Student: The target is a DUF370 domain-containing protein from a Candidatus Fermentithermobacillaceae bacterium: MAPWIPLDSGHVIHEGDIVAVIDWTQGKASRANRELVSYARAHGFLIEEGNDPKSLVLTRDKVFLLRASTRSIRKKMDRT

The starting binder is a nanobody: EVQLVESGGGLVQAGGSLRLSCVASGITDGGYWLAWYRQPPGNERDWVATIVVSFKFYADSVKGRFTVSRDNAKNTLYLQMNSLEPEDTATYYCWDRLHKIWGQGTLVTVSS

Backbone model:
């Protein structure tokens, strides 16, 4: 049983490192969410998975913009 | 140079409250990604709370009891701990993600 989530980009996210899972399709209108992504990009903490991401996953040390939906991410966390 | 100094730890009865402080010096761009961790006696360091930009996140074990906040004018990170339980006994550390530095820790002991 793997405690981590592989991504299309080849990165992996360990479930124990996840701090938050945020819907990005609705959340990108939020100034707070855009400021978080901008901060992460500026400092090299952002991992961005292709175009049109649907979710933002915050870990203890990185921000991921993923094509997977928050529902899909949470399903993967539940199967571990 | 960047330094983090925690304070506010001590001995408290279960059900009590404490406020921890972490004063950051040498941070010129505001310390936008800061976190609290704790290390219970004989155990590994565990994540407690994170403040990043305007977001605040908490470990499930402390949600509703602990509040993280930041005073940018004082370069100070706070952790308000309410409804303390013996399981909250630990050395509490602050962490700055950008500079990858830890404070020295402040001990919190919660007695029953």
């Amino acid at each position: 049983m793997a405690p981590w989530i592989p991504l299309d980009s080849g990165h992996v996210i360990h479930e124990g490192d996840i701090v938050a899972v945020i819907d990005w399709t609705q959340g990108k209108a939020s100034r707070a969410n855009r400021e978080l992504v901008s901060y992460a990009r500026a400092h090299g903490f952002l991992i961005e998975e292709g175009n049109d991401p649907k979710s933002l996953v915050l870990t203890r040390d990185k921000v991921f913009l993923l094509r997977a939906s928050t529902r899909s991410i949470r399903k993967k966390m539940d199967r571990t | 140079e960047v330094q983090l100094v925690e304070s506010g730890g001590g001995l408290v009865q279960a059900g009590g409250s404490l406020r921890l402080s972490c004063v950051a010096s040498g941070i010129t761009d505001g310390g936008y990604w800061l976190a609290w961790y704790r290390q219970p006696p004989g155990n590994e360091r565990d994540w407690v709370a994170t403040i990043v930009v305007s977001f605040k996140f908490y470990a499930d074990s402390v949600k509703g009891r602990f509040t993280v906040s930041r005073d940018n004018a004082k370069n100070t990170l706070y952790l308000q701990m309410n409804s303390l339980e013996p399981e909250d006994t630990a050395t509490y550390y602050c962490w700055d993600r950008l500079h990858k530095i830890w404070g020295q820790g402040t001990l919190v002991t919660v007695s029953s």

Numbering each chain sequentially, how do they fit together?

Tutor: The structures and binding effects here are all computed; none comes from measurement. The binder's CDR1 residue Trp33 nestles among target Tyr39, Phe45, Leu58 and Arg60 through Val63. CDR2 covers the target helix bearing Ala32, Glu35 and Leu36, plus neighboring strands. CDR3 reaches target Phe45 and Asp61, while framework Trp47 rests on target Val19 and Arg60.

Student: Each candidate modifies the incumbent, the best design so far. Take V53W/R97M. Binder Val53 touches target Glu35, Leu36 and Tyr39; Arg97 lies against Phe45 and hydrogen-bonds to Asp61's backbone. What is the predicted impact?

Tutor: Predicted binding strength falls sharply, and no reliable pose emerges. Tryptophan may crowd the helix, and methionine lacks arginine's hydrogen-bonding group, but either could be responsible.

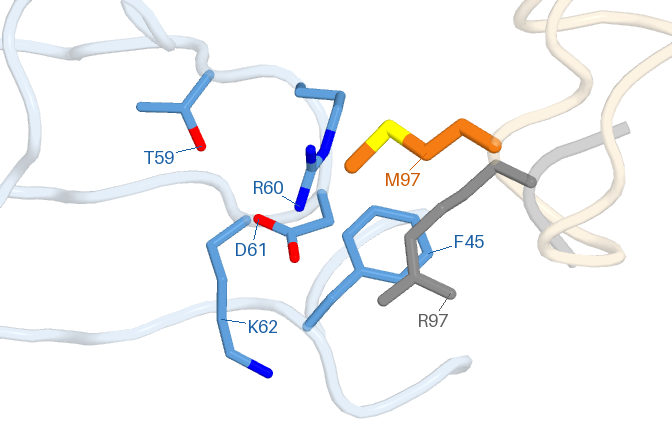
R97M near target Phe45, Asp61 and Lys62, with the old side chain gray, the new orange and target residues blue. These views use one predicted model apiece and draw its polar contacts as dashes; some don't hold up in repeat predictions, and the text doesn't count them.

Student: Binder Tyr32 grazes target Tyr39, and Leu98 touches His43 and Phe45. Does Y32G/L98P make the binder less effective?

Tutor: No, it is predicted to be more effective, and becomes the incumbent. Gly32 still grazes Tyr39, Pro98 keeps only Phe45, and binder Tyr37 gains target Arg60. Altered loop shapes might help, though neither substitution can claim the credit.

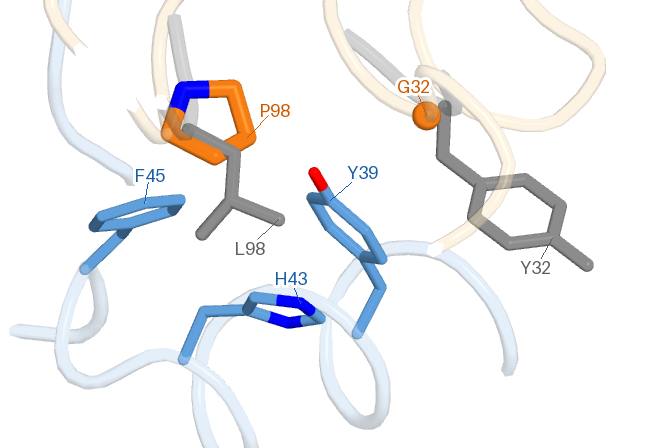
Y32G and L98P beside target Tyr39, His43 and Phe45.

Student: Good or bad for binding: W33F/S54F? Trp33 occupies its broad pocket, while Ser54 brushes target Ala32.

Tutor: Very bad, by prediction. Phe33 retains just Phe45 and Arg60. Phe54 meets Ala32 and Glu35, and binder Pro98 shifts from target Phe45 to Tyr39. The smaller ring at 33 probably underfills the pocket, although Phe54 may contribute.

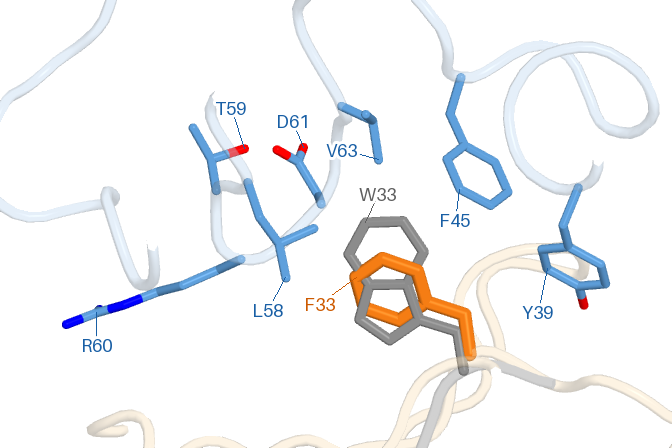
W33F among target Tyr39, Phe45, Leu58, Arg60 and Val63.

Student: Should I prioritize S54L, replacing that serine's faint contact with target Ala32?

Tutor: No particular reason; predicted binding is about unchanged, so Ser54 stays. Leucine settles against Ala32, but that small surface apparently offers little reward.

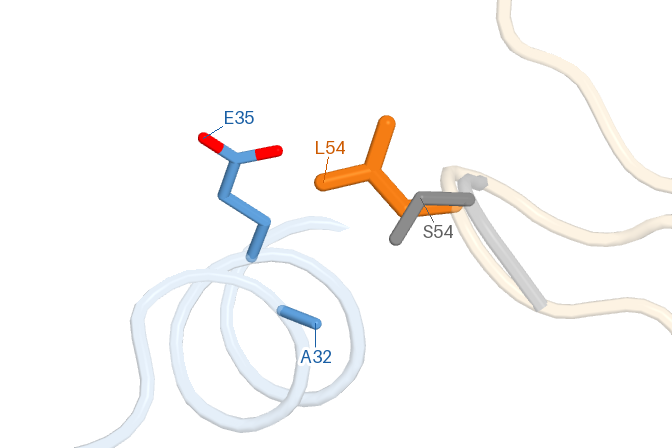
S54L near target Ala32 and Glu35.

Student: W33R/R97N changes the pocket tryptophan and the arginine bonded to target Asp61. How does binding respond?

Tutor: Expected strength drops steeply, with no dependable pose. Arg33 would bring positive charge near target Arg60 and Lys62, and Asn97 may be too short to reach Asp61's backbone.

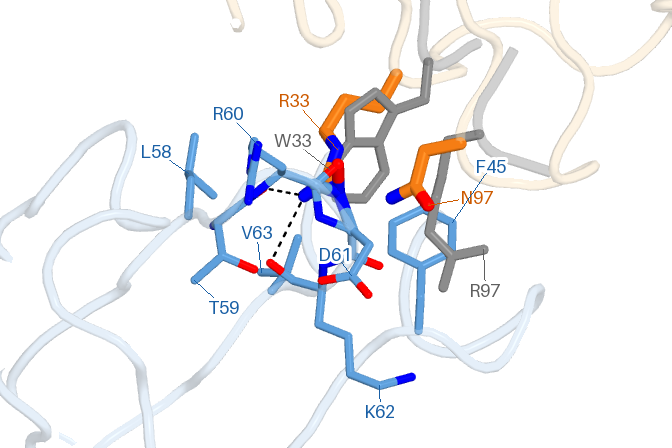
W33R and R97N near target Phe45, Arg60, Asp61 and Lys62.

Student: Does W33R/F57V weaken the binder? Alongside Trp33, it replaces Phe57, which covers target Val19, Ala20 and Leu58.

Tutor: Yes, greatly, in the prediction, and the pose is uncertain. Removing both aromatic side chains probably sacrifices too much hydrophobic packing; their separate costs are unknown.

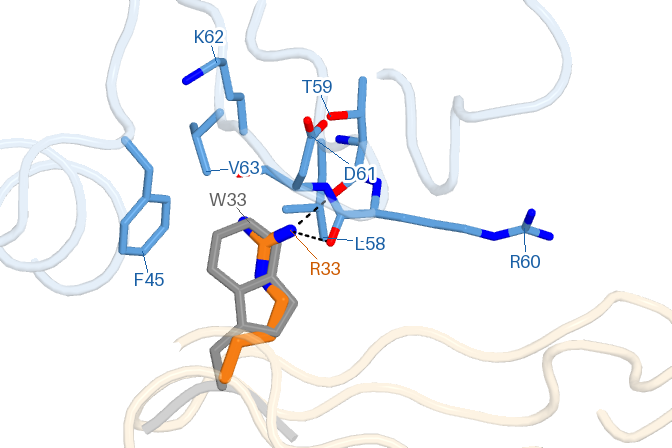
W33R among target Phe45, Leu58, Arg60 and Val63.

Student: Val53 sits against target Glu35, Leu36 and Tyr39. Is V53F good or bad?

Tutor: Bad, by a wide predicted margin. Phe53 keeps Leu36 and Tyr39 but loses Glu35. This spot on the helix seems too cramped for an aromatic ring, which would also fit the earlier tryptophan result.

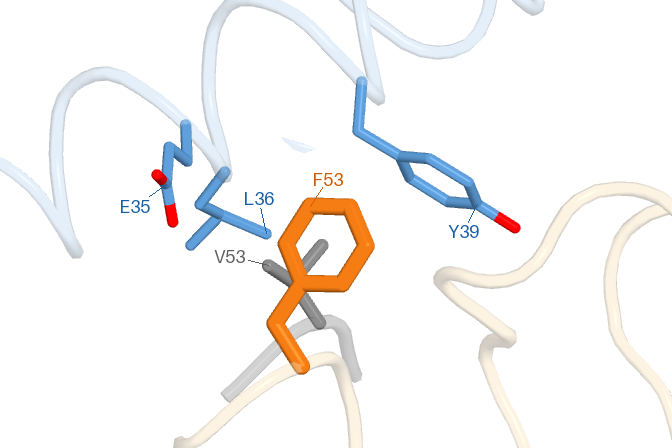
V53F against target Glu35, Leu36 and Tyr39.

Student: Is G32W/W95Q worth prioritizing? Binder Gly32 skims target Tyr39, and Trp95 skims Arg60 and Asp61.

Tutor: No, deprioritize it; computed binding plunges and no convincing pose appears. Such light contacts don't explain that. Perhaps Trp95 supports the binder's loops, or the bulky Trp32 distorts CDR1.

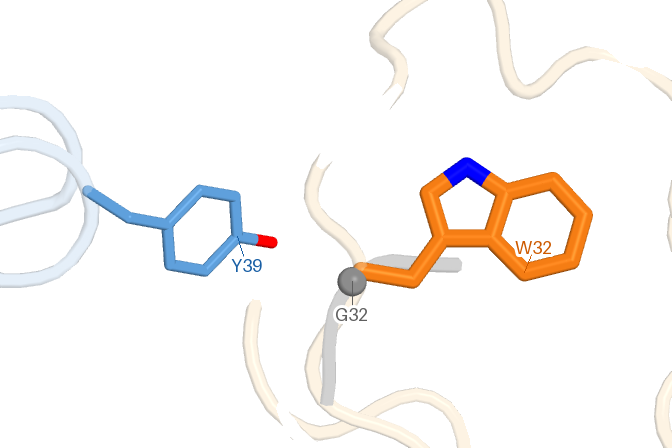
G32W beside target Tyr39.

Student: What does F55Y/F57W do? Phe55 touches target Ala32, Asn33 and Leu36; Phe57 touches Val19, Ala20 and Leu58.

Tutor: Modelled binding strength decreases greatly. Tyr55 trades Asn33 for Leu58, and Trp57 trades Ala20 for Leu36. Binder Trp33 gains a backbone hydrogen bond to target Tyr39 but loses Leu58, while binder Tyr37 and Val53 also lose contacts. The enlarged rings may compete for space and displace their neighbors.

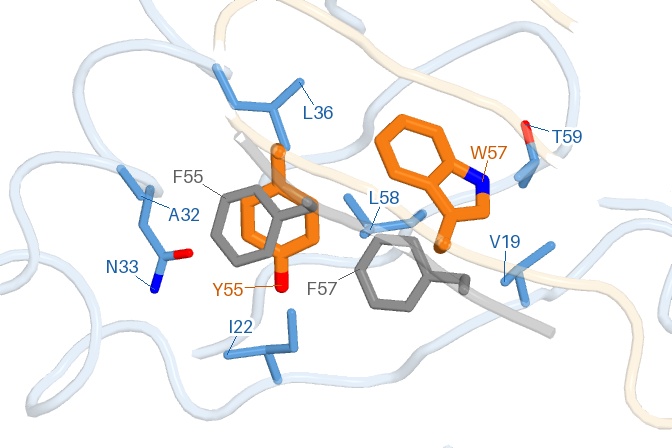
F55Y and F57W near target Val19, Ala32, Leu36 and Leu58.

Student: Does F55A, changing that ring on target Ala32, Asn33 and Leu36, reduce effectiveness?

Tutor: No, predicted binding improves, giving a new incumbent. Ala55 keeps Ala32 and Leu36. Binder Phe57 adds target Ile22 and Leu36, and Ser54 hydrogen-bonds to Glu35, though Val53 loses Leu36. Removing the ring plausibly lets CDR2 settle more snugly.

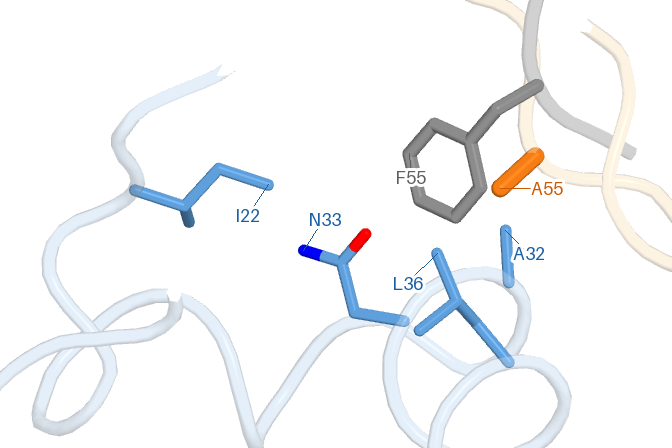
F55A near target Ile22, Ala32, Asn33 and Leu36.

Student: Good or bad: A55G/R97I? Ala55 touches target Ala32 and Leu36, and Arg97 still holds Phe45 and Asp61.

Tutor: The prediction is very bad, without a trustworthy pose. Glycine may loosen CDR2, and isoleucine's side chain cannot hydrogen-bond to Asp61. Either loss might matter.

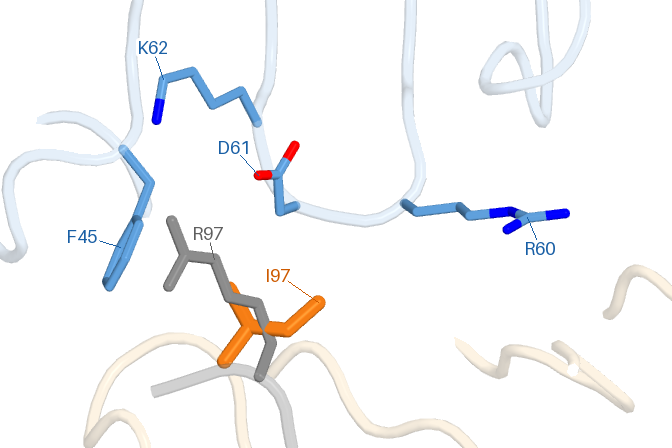
R97I near target Phe45, Asp61 and Lys62.

Student: Should T28P/P98L be a priority? Thr28 has no lasting target contact, and Pro98 touches Phe45.

Tutor: Not especially; expected binding is similar, and the incumbent stands. Pro28 makes no lasting contact either, while Leu98 recovers His43. Both residues at 98 reach Phe45, which may be all that position needs.

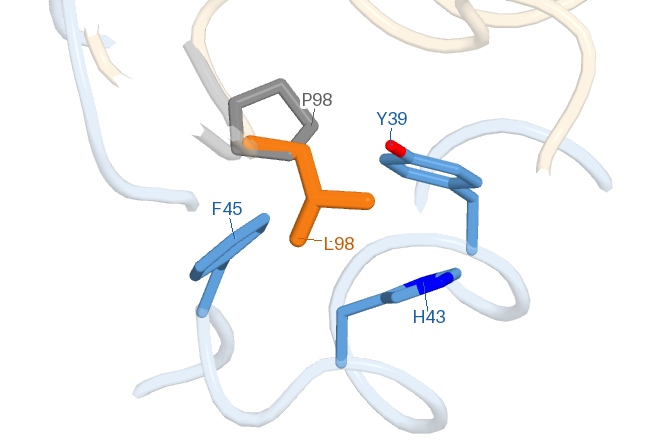
P98L beside target His43 and Phe45.

Student: What is the impact of R97Y? The arginine engages target Phe45 and Asp61, near positively charged Lys62.

Tutor: Predicted strength falls heavily. Tyr97 touches only Arg60, and binder Phe57 loses target Val19. This lone substitution suggests that arginine's reach and backbone hydrogen bond outweigh any repulsion from Lys62, consistent with the methionine, asparagine and isoleucine candidates.

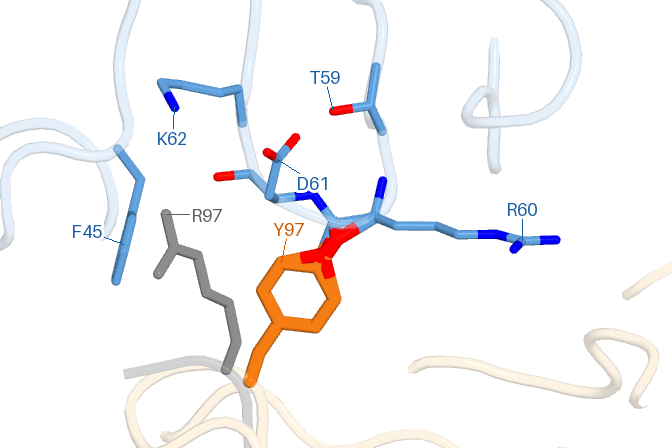
R97Y near target Phe45, Arg60, Asp61 and Lys62.

Student: Ser54 now hydrogen-bonds to target Glu35. Does S54L make this incumbent less effective?

Tutor: No, about equally effective by prediction, and serine stays. Leucine contacts Arg31, Ala32 and Glu35, perhaps compensating for the lost bond.

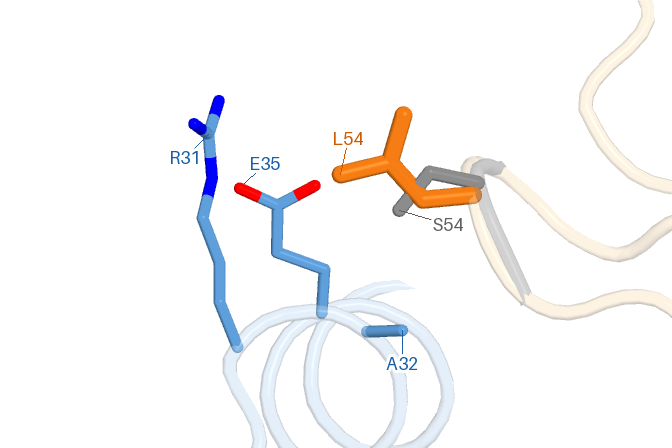
S54L against target Arg31, Ala32 and Glu35.

Student: Good or bad: S54R/F57L? Ser54 bonds to target Glu35, and Phe57 spans Val19, Ala20, Ile22, Leu36 and Leu58.

Tutor: Neither, as computed, so it isn't adopted. Arg54 forms a salt bridge with Glu35 but approaches like-charged Arg31. Leu57 keeps only Ile22. Binder Arg97 gains a salt bridge to target Asp61, and binder Trp95 and Trp102 engage Arg60. These gains may offset the lost packing.

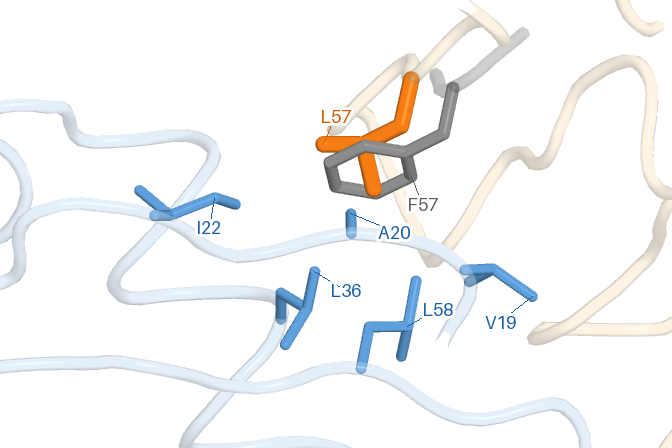
F57L near target Val19, Ala20, Ile22, Leu36 and Leu58.

Student: Should I prioritize D29V/T50I? Asp29 brushes target Tyr39 and His43, and Thr50 brushes Val19.

Tutor: Yes; predicted binding rises, and it becomes the incumbent. Val29 has no persistent contact, while Ile50 presses against Val19. Binder Asp46 forms a salt bridge with target Arg60, which Trp47 also contacts, and Trp33's backbone hydrogen-bonds to target Tyr39. Isoleucine plausibly suits hydrophobic Val19 better than threonine, but neither substitution is tested alone.

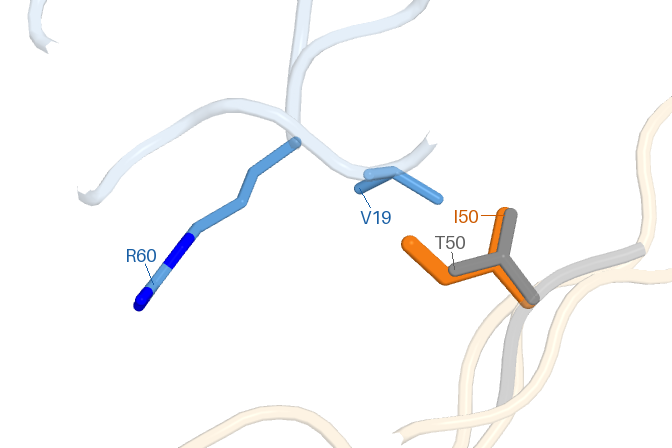
T50I near target Val19 and Arg60.

Student: Which design is best overall?

Tutor: The one carrying D29V/Y32G/T50I/F55A/L98P, predicted to bind far better than the start, with a confidently modelled interface: EVQLVESGGGLVQAGGSLRLSCVASGITVGGGWLAWYRQPPGNERDWVAIIVVSAKFYADSVKGRFTVSRDNAKNTLYLQMNSLEPEDTATYYCWDRPHKIWGQGTLVTVSS

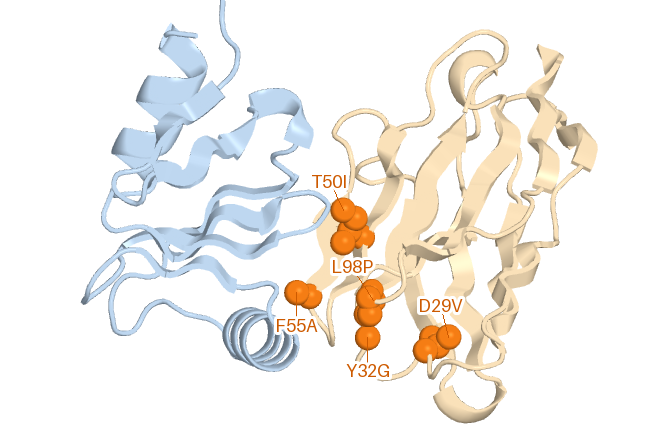
The final complex, with the target pale blue, the binder pale orange and side chains differing from the start as orange spheres.

Student: So what does this target want?

Tutor: The predictions favor tryptophan at binder position 33, filling the pocket around target Tyr39, Phe45 and Leu58, though it is never changed alone. They favor arginine at 97, bonding to target Asp61's backbone. Against the target helix, they prefer compact hydrophobic residues: Val52, Val53 and Ala55. Binder Trp47, Ile50 and Phe57 cover the hydrophobic patch around target Val19, and binder Asp46 complements target Arg60.

Positions 54 and 98 look more forgiving, and Leu57 is tolerated alongside Arg54. The predictions argue against aromatic bulk at 53, large rings at 55, and replacing Trp33 or Arg97.